Designing a minibinder against an archaeal DUF61 protein

The surface this binder covers is mostly helical, a stretch of leucine, isoleucine and aromatic side chains bordered by charged ones. It belongs to a DUF61 family protein from a Nitrososphaeraceae archaeon. Every structure and binding effect here comes from computation rather than measurement.

Target sequence: MPSDELQEIRRVFRGLQTLYQLHLPKINPALIDDLLIREQEEVEKHNNAPTSSPPFYMVEISTTKSADPEKMKNLIFKKTGLLPSVYENGTHYVANMRLTLELLKAISESEEGIVKVSGDYTGGIAGR

Starting binder: SLEELQDKLLEASPEERIVLFKELARRAKKRLNEMGLNISADAYLKLKRMMDVDEPEDEERVAKFIKEVRKRAQ

Folding the sequences together gives this model.
Amino acid sequence: MPSDELQEIRRVFRGLQTLYQLHLPKINPALIDDLLIREQEEVEKHNNAPTSSPPFYMVEISTTKSADPEKMKNLIFKKTGLLPSVYENGTHYVANMRLTLELLKAISESEEGIVKVSGDYTGGIAGR
Amino acid sequence: SLEELQDKLLEASPEERIVLFKELARRAKKRLNEMGLNISADAYLKLKRMMDVDEPEDEERVAKFIKEVRKRAQ
């Protein structure tokens, strides 16, 4: 039987998940969780002082075939300063970037052909 | 309150939603801290992934993980 503690933790996590899906449907909820909790950790470490730079992520973008690959590369370059790697005949894009929730939302909404944005924290690169 | 934040999300502009999501995450982390789970981001994310599986037999593994991370947070 789950304990009352485990049920409370599940309630906290599932409440967040539902709201992410409702309001940010193109963005993988795991990436939203990762971004927000790492930002919160930085705030706690610095006693609520502003953080100096966003954490570094590998971001993956999936599109329909109707998305124009040159338009997609230009959009990503304009937002990050870096050209993405392009796969799957122009339907999958990979770019490393310092990511905020604001930037993530802006990317996800920048083109109707975008169907999913996901990614992974790549912190610790310098200290591998 | 959490319910008040959820109601604000329904009426929020796109820019306001970002602020509200950050506040929701802050409150979720605070709730876990109140339960003795003042844990690293990595531990938080691992716990969340473990609890995404809705299998009863995994509860013992989750409870063991919680005990371990709580000891480290002391």

The binder has 74 residues in four helices, with the second and third supplying most of the contacts. Each step alters the current lead, the best design so far, and is compared with it.

The binder with A41L and R70H is predicted to be a far weaker hit than the current lead. Binder Ala41 nestles against the target's Ile37, Arg38 and Glu41, while binder Arg70 forms a salt bridge with target Glu5. The variant has no reliable bound structure. Leucine may crowd a tight spot and histidine may forfeit the charge pairing, but their effects cannot be separated.

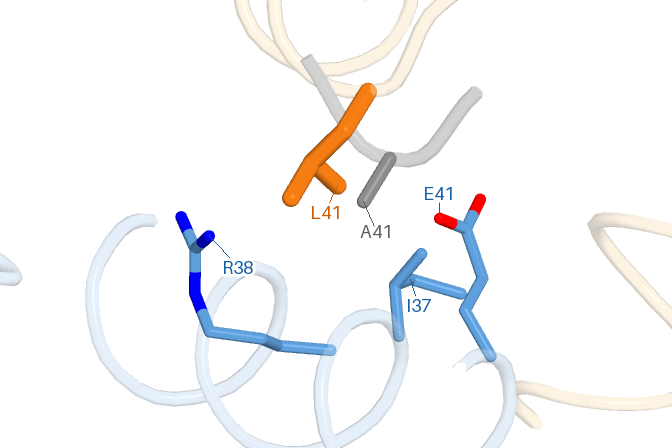
A41L beside target Ile37, Arg38 and Glu41, with the old side chain in gray, the new one in orange and target residues in blue. Throughout, dashed lines are the polar contacts of just the one model drawn; the discussion ignores those that don't recur across predictions.

Here's the takeaway for K48L: predicted binding deteriorates sharply. Lys48, on the binder's third helix, lies against target Phe13, hydrogen bonds to Gln17 and pairs with Asp33. With leucine, the model cannot place the binder with confidence, suggesting that hydrocarbon alone is not enough here.

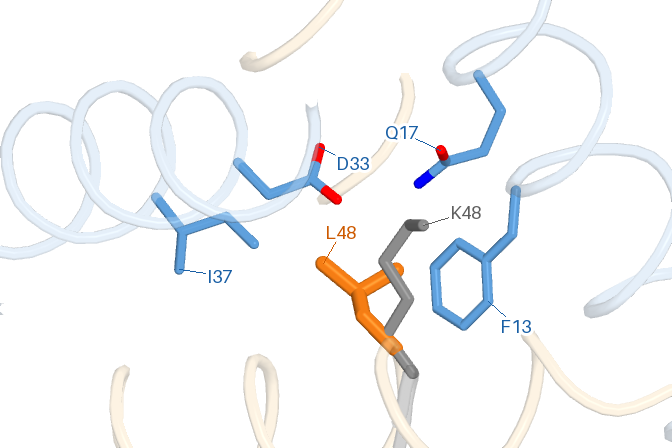
K48L with target Phe13, Gln17, Asp33 and Ile37.

Carrying L32A, the binder is expected to bind far more weakly than the current lead. Leu32, on its second helix, rests on the target's Ile9 and Phe13, whereas alanine only grazes Ile9. The shorter side chain probably leaves a hollow in the hydrophobic middle of the interface.

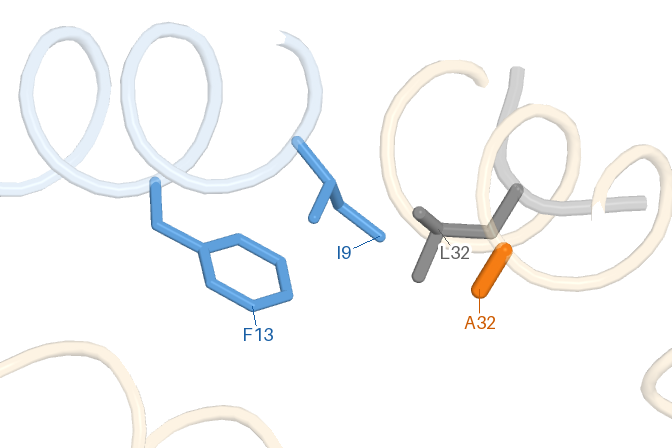
L32A with target Ile9 and Phe13.

For K48D, the predicted effect on binding is strongly unfavorable. Aspartate keeps the contacts with target Phe13 and Gln17, but puts a negative charge beside Asp33, where lysine made a salt bridge. Together with the leucine result, this points to positive charge as the important feature.

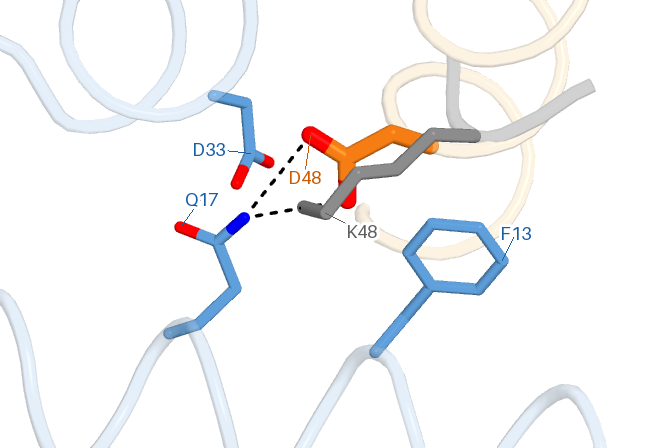
K48D with target Phe13, Gln17 and Asp33.

Adding S40A to the binder should make predicted binding weaker. Ser40 sits in the loop before the binder's third helix, and both it and alanine only brush target Glu41. The contacts do not explain the loss, though serines in such places often stabilize the start of a helix.

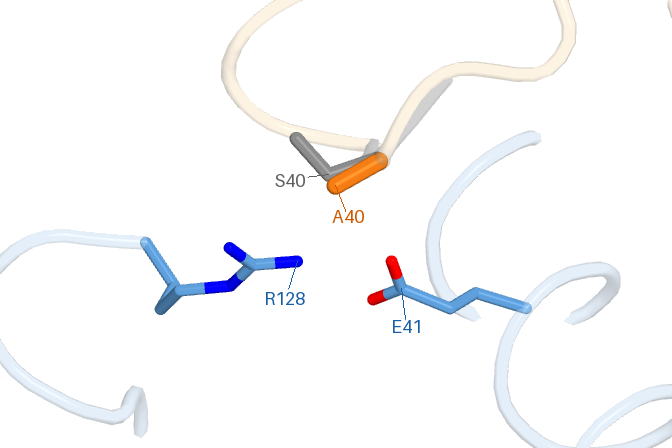
S40A with target Glu41 and Arg128.

The binder with R70Q is modelled as a weaker hit than the current lead. Glutamine on the fourth helix gives up arginine's salt bridge to target Glu5 and hardly reaches Met1. Contacts shift elsewhere too, but the lost charge pair is a plausible cause, and may also have contributed when histidine was tried here.

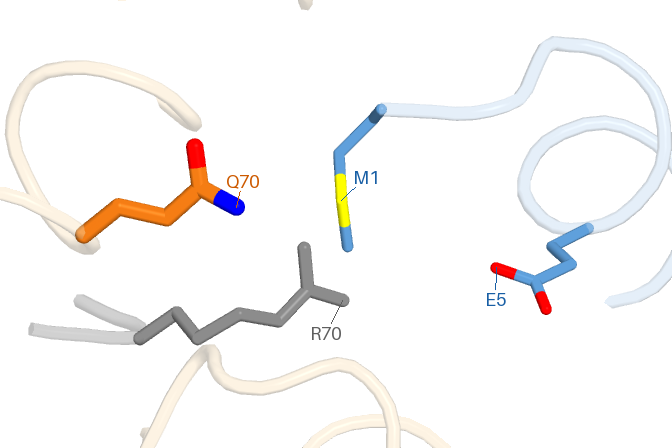
R70Q with target Met1 and Glu5.

The takeaway for D42E is that predicted binding holds about steady. Either acid on the binder's third helix forms a salt bridge with target Arg38, so the extra length seems to matter little. The current lead keeps its aspartate.

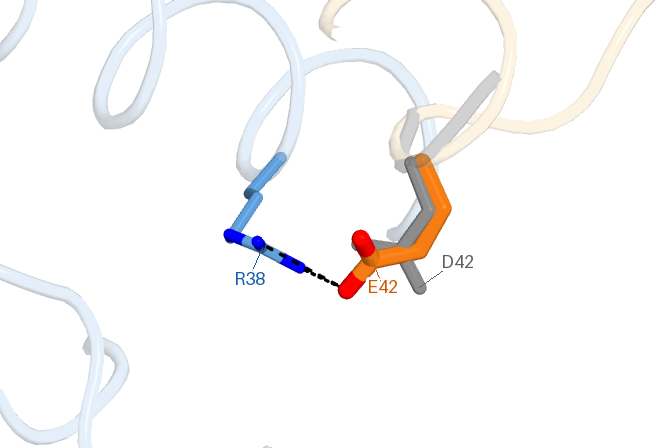
D42E with target Arg38.

Carrying Y44T, the design is predicted to be a much weaker binder than the current lead. Tyr44, on its third helix, spans the target's Phe13 and Ile37, while threonine reaches only Ile37. The large ring appears necessary to cover both hydrophobic side chains.

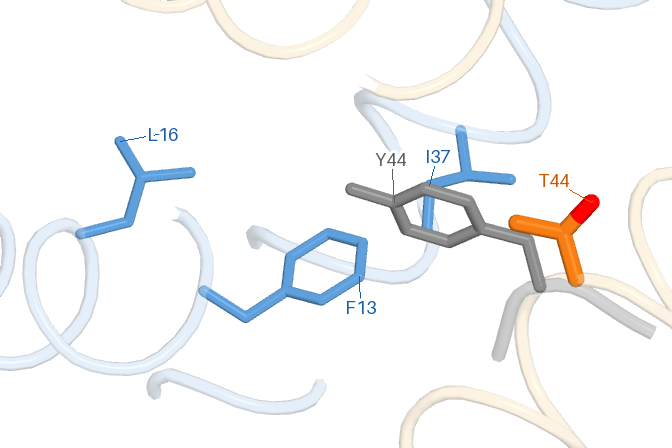
Y44T with target Phe13, Leu16 and Ile37.

The computed effect of F21W is unfavorable for binding. Phe21, on the binder's second helix, sits among target Leu19, Tyr20, His23 and Leu24. Tryptophan keeps these and adds Leu36 and Leu101, but binder Leu9 loses target His23 and binder Leu24 loses target Leu19. The bigger ring may gain its contacts by displacing its neighbors.

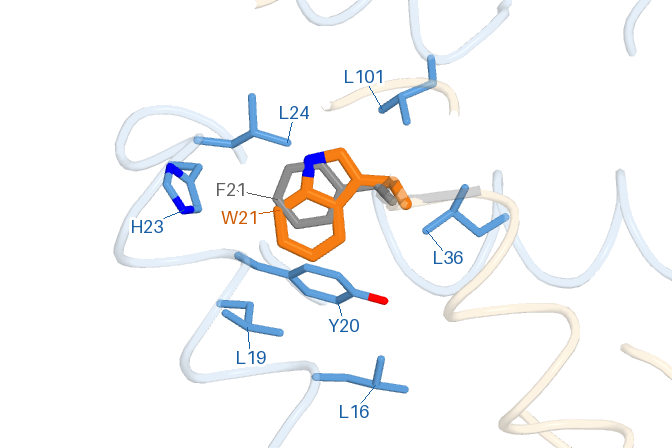
F21W with target Leu16, Leu19, Tyr20, His23, Leu24, Leu36 and Leu101.

Adding K48R should make predicted binding tighter, and this variant becomes the current lead. Arginine retains the contact with target Phe13 and the salt bridge to Asp33, though the hydrogen bond to Gln17 goes. Its broad, flat charged group may suit this spot better than lysine's amine. Since aspartate kept that hydrogen bond and fared badly, charge looks more important across these variants.

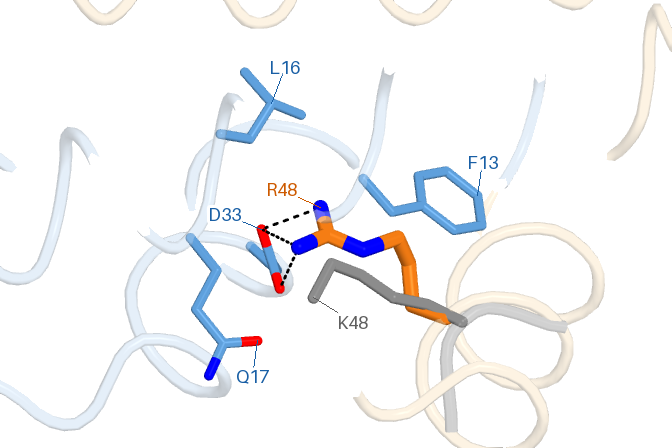
K48R with target Phe13, Leu16, Gln17 and Asp33.

The binder with Q6E and S13P is predicted to be a stronger hit, and both changes join K48R in the current lead. Glu6, on the first helix, touches target Leu19 as glutamine did, and neither serine nor proline at loop position 13 holds a lasting contact. Nearby, binder Leu10 gains target Leu19 and binder Leu9 gains a backbone hydrogen bond to target His23. Proline may stiffen the loop and glutamate may favor the target's nearby Arg11, but neither change is tested alone.

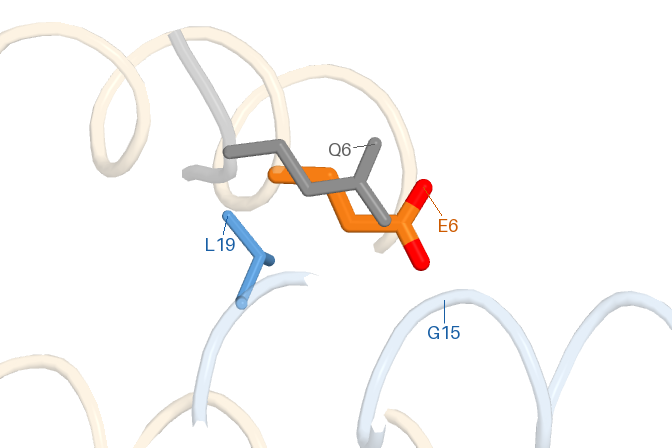
Q6E with target Gly15 and Leu19.

Here's the takeaway for F21Y with E59K: modelled binding deteriorates greatly. Binder Tyr21 hydrogen bonds to target His23 and the backbone of Leu19, but loses phenylalanine's contacts with target Leu24 and Leu101. On the binder's fourth helix, Glu59 has been pairing with target Arg10, whereas lysine merely skims Leu6. A hydroxyl in a greasy pocket, the charge reversal, or both could be responsible.

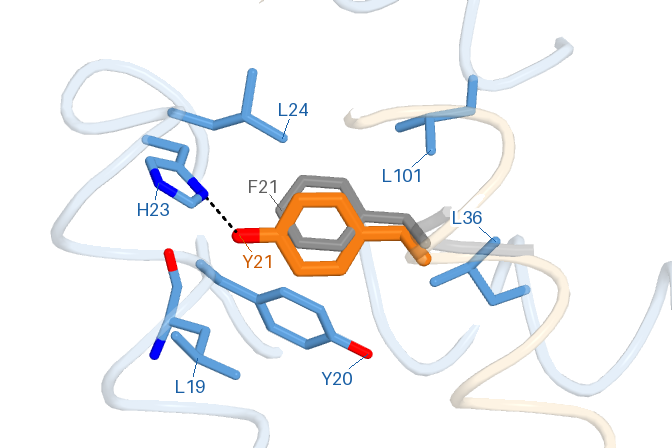
F21Y with target Leu19, Tyr20, His23, Leu24, Leu36 and Leu101.

Carrying A12W and L47N, the binder is expected to bind far more weakly than the current lead. Its loop residue Ala12 scarcely meets target His23, while Leu47, on its third helix, leans on target Phe13. No dependable complex emerges for the variant, so one can only guess whether the added bulk or the polar amide at a hydrophobic site matters more.

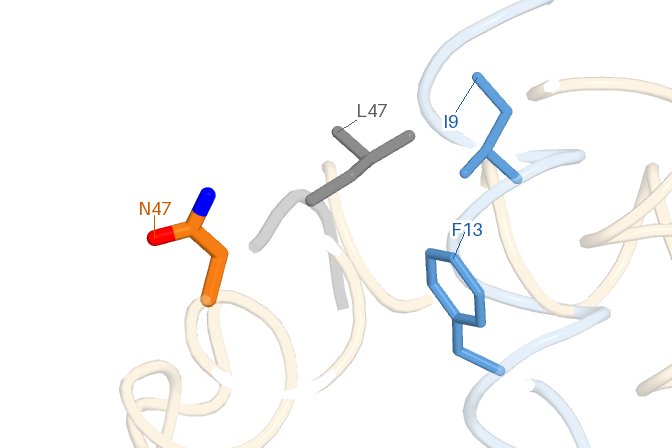
L47N laid onto the earlier design's pose, with target Ile9 and Phe13.

For M51A, the predicted effect is unfavorable for binding. Met51, on the binder's third helix, stretches across target Leu6, Ile9, Arg10 and Phe13. Alanine keeps only Phe13 and gains a backbone hydrogen bond to Arg10, which apparently does not make up for the hydrophobic surface left uncovered.

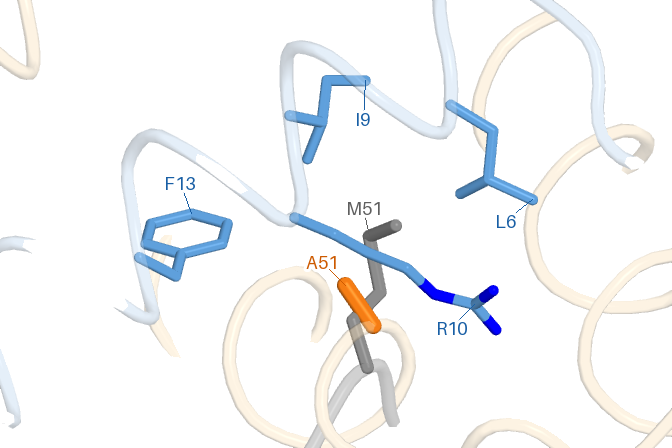
M51A with target Leu6, Ile9, Arg10 and Phe13.

Adding M35F and M51L should make predicted binding weaker. Phe35, on the binder's second helix, meets the same target residues as methionine: Glu5, Glu8 and Ile9. Binder Leu51 touches target Arg10, with a backbone hydrogen bond, and Phe13, but like alanine it misses Leu6 and Ile9. That fits a need for methionine's reach, although Phe35 may share the blame.

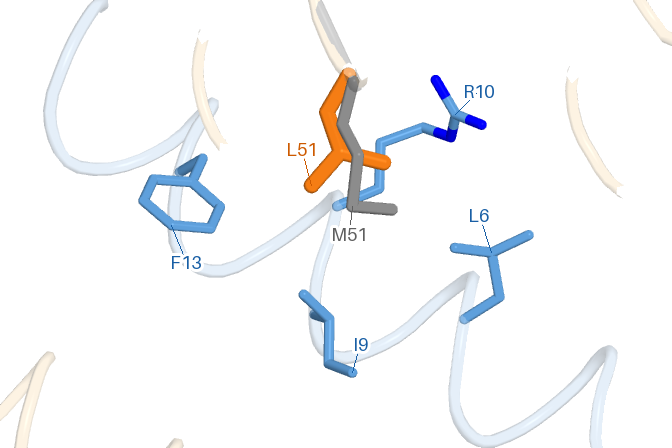
M51L with target Leu6, Ile9, Arg10 and Phe13.

The binder with L32Y and L45Y is modelled as a far weaker hit than the current lead. Binder position 32 trades target Ile9 and Phe13 for Val12. On the binder's third helix, Leu45 fits against target Asp33, Asp34 and Ile37, whereas tyrosine makes only glancing contact with Asp34, Arg38 and Asp120. Both rings seem to fit poorly, though their separate costs are unknown.

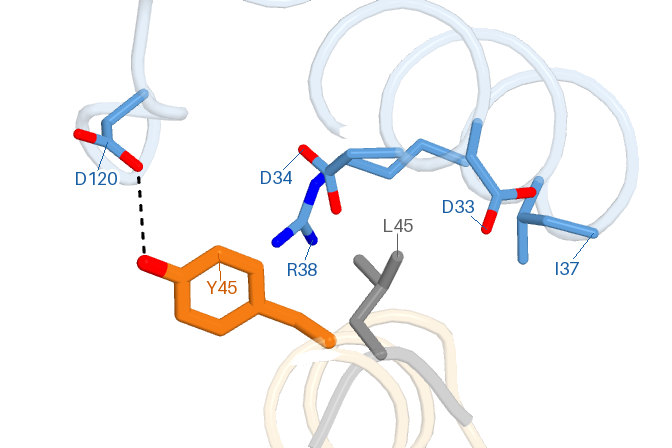
L45Y with target Asp33, Asp34, Ile37, Arg38 and Asp120.

The takeaway for I18G is that predicted binding deteriorates. Ile18, on the binder's second helix, covers target Leu101, Glu102 and Lys105, and glycine keeps no steady hold on any of them. Besides losing that packing, glycine may loosen the helix.

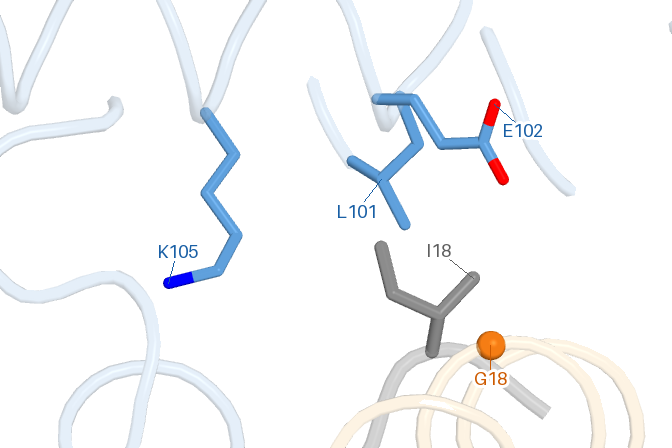
I18G with target Leu101, Glu102 and Lys105.

Carrying A25T, the design is predicted to be a stronger binder, and it takes over as the current lead. Ala25, on its second helix, touches target Leu36, and threonine extends the contact to Ile37. Binder Leu47 also picks up target Ile9, while binder Leu24 lets go of target Leu19. The small branched side chain probably fills space that alanine left open.

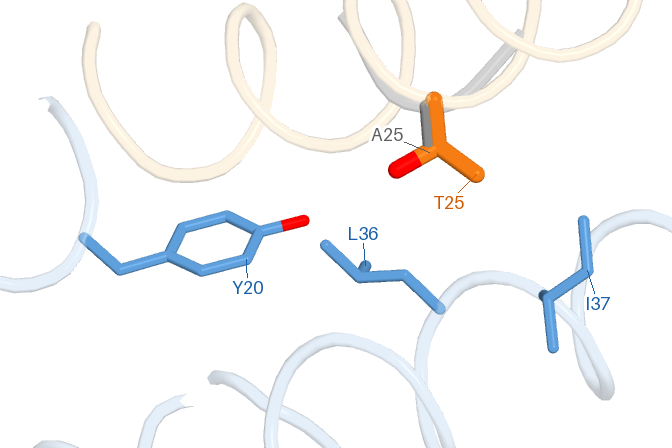
A25T with target Tyr20, Leu36 and Ile37.

The computed effect of I18L with L24K is unfavorable for binding. Binder Leu18 keeps isoleucine's partners and adds target Leu24, while binder Lys24, on the same helix, still touches target Leu16. Elsewhere, binder Glu6 loses a salt bridge with target Arg11, and binder Ala28 loses target Leu16. A charge beside that leucine could be costly, but the two changes cannot be disentangled.

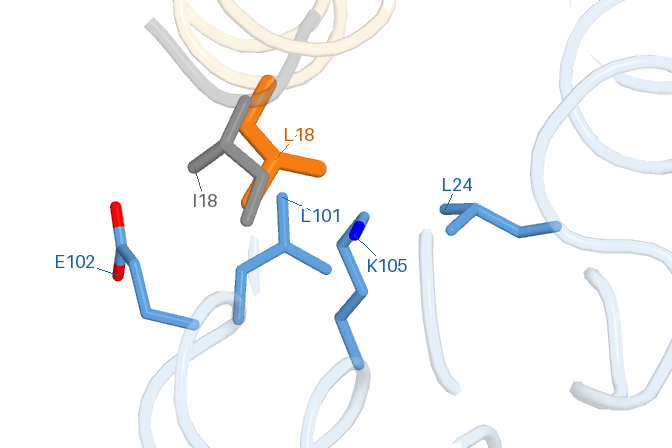
I18L with target Leu24, Leu101, Glu102 and Lys105.

The best design overall carries Q6E, S13P, A25T and K48R. It is predicted to bind far better than the starting binder, with a confidently modelled interface.

Final binder: SLEELEDKLLEAPPEERIVLFKELTRRAKKRLNEMGLNISADAYLKLRRMMDVDEPEDEERVAKFIKEVRKRAQ

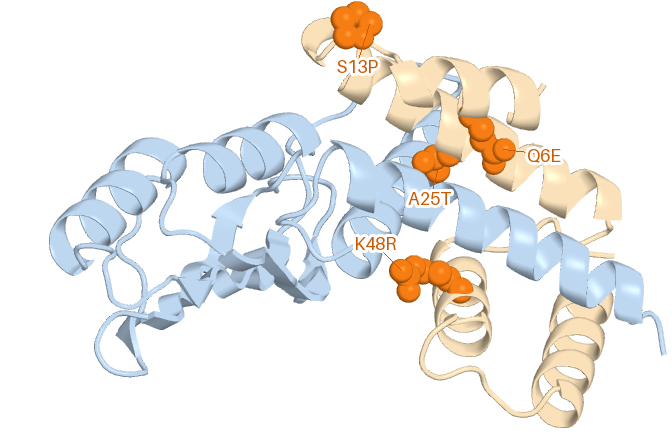
The final complex, with the target in pale blue, the binder in pale orange and side chains that differ from the start as orange spheres.

The predictions favor a closely fitted hydrophobic center. Binder Leu32, Tyr44 and Met51 cover the target's Ile9, Phe13 and Ile37, and shrinking any of them is unfavorable. Binder position 21 does best with phenylalanine among target Leu19, Tyr20 and His23, position 18 with isoleucine against target Leu101, and position 25 with threonine against target Leu36 and Ile37. Paired changes suggest, less firmly, keeping the binder's Ala41 small and its leucines at 24, 45 and 47.

Around that center, the predictions favor complementary charges: arginine at binder position 48 for target Asp33, arginine at 70 for target Glu5, and either acid at 42 for target Arg38. They also favor the binder's Ser40, and its Glu6 and Pro13 as a pair. The things to avoid are a neutral or acidic residue at binder position 48, hollows over the target's hydrophobic patch, and larger rings where the existing side chain already fits.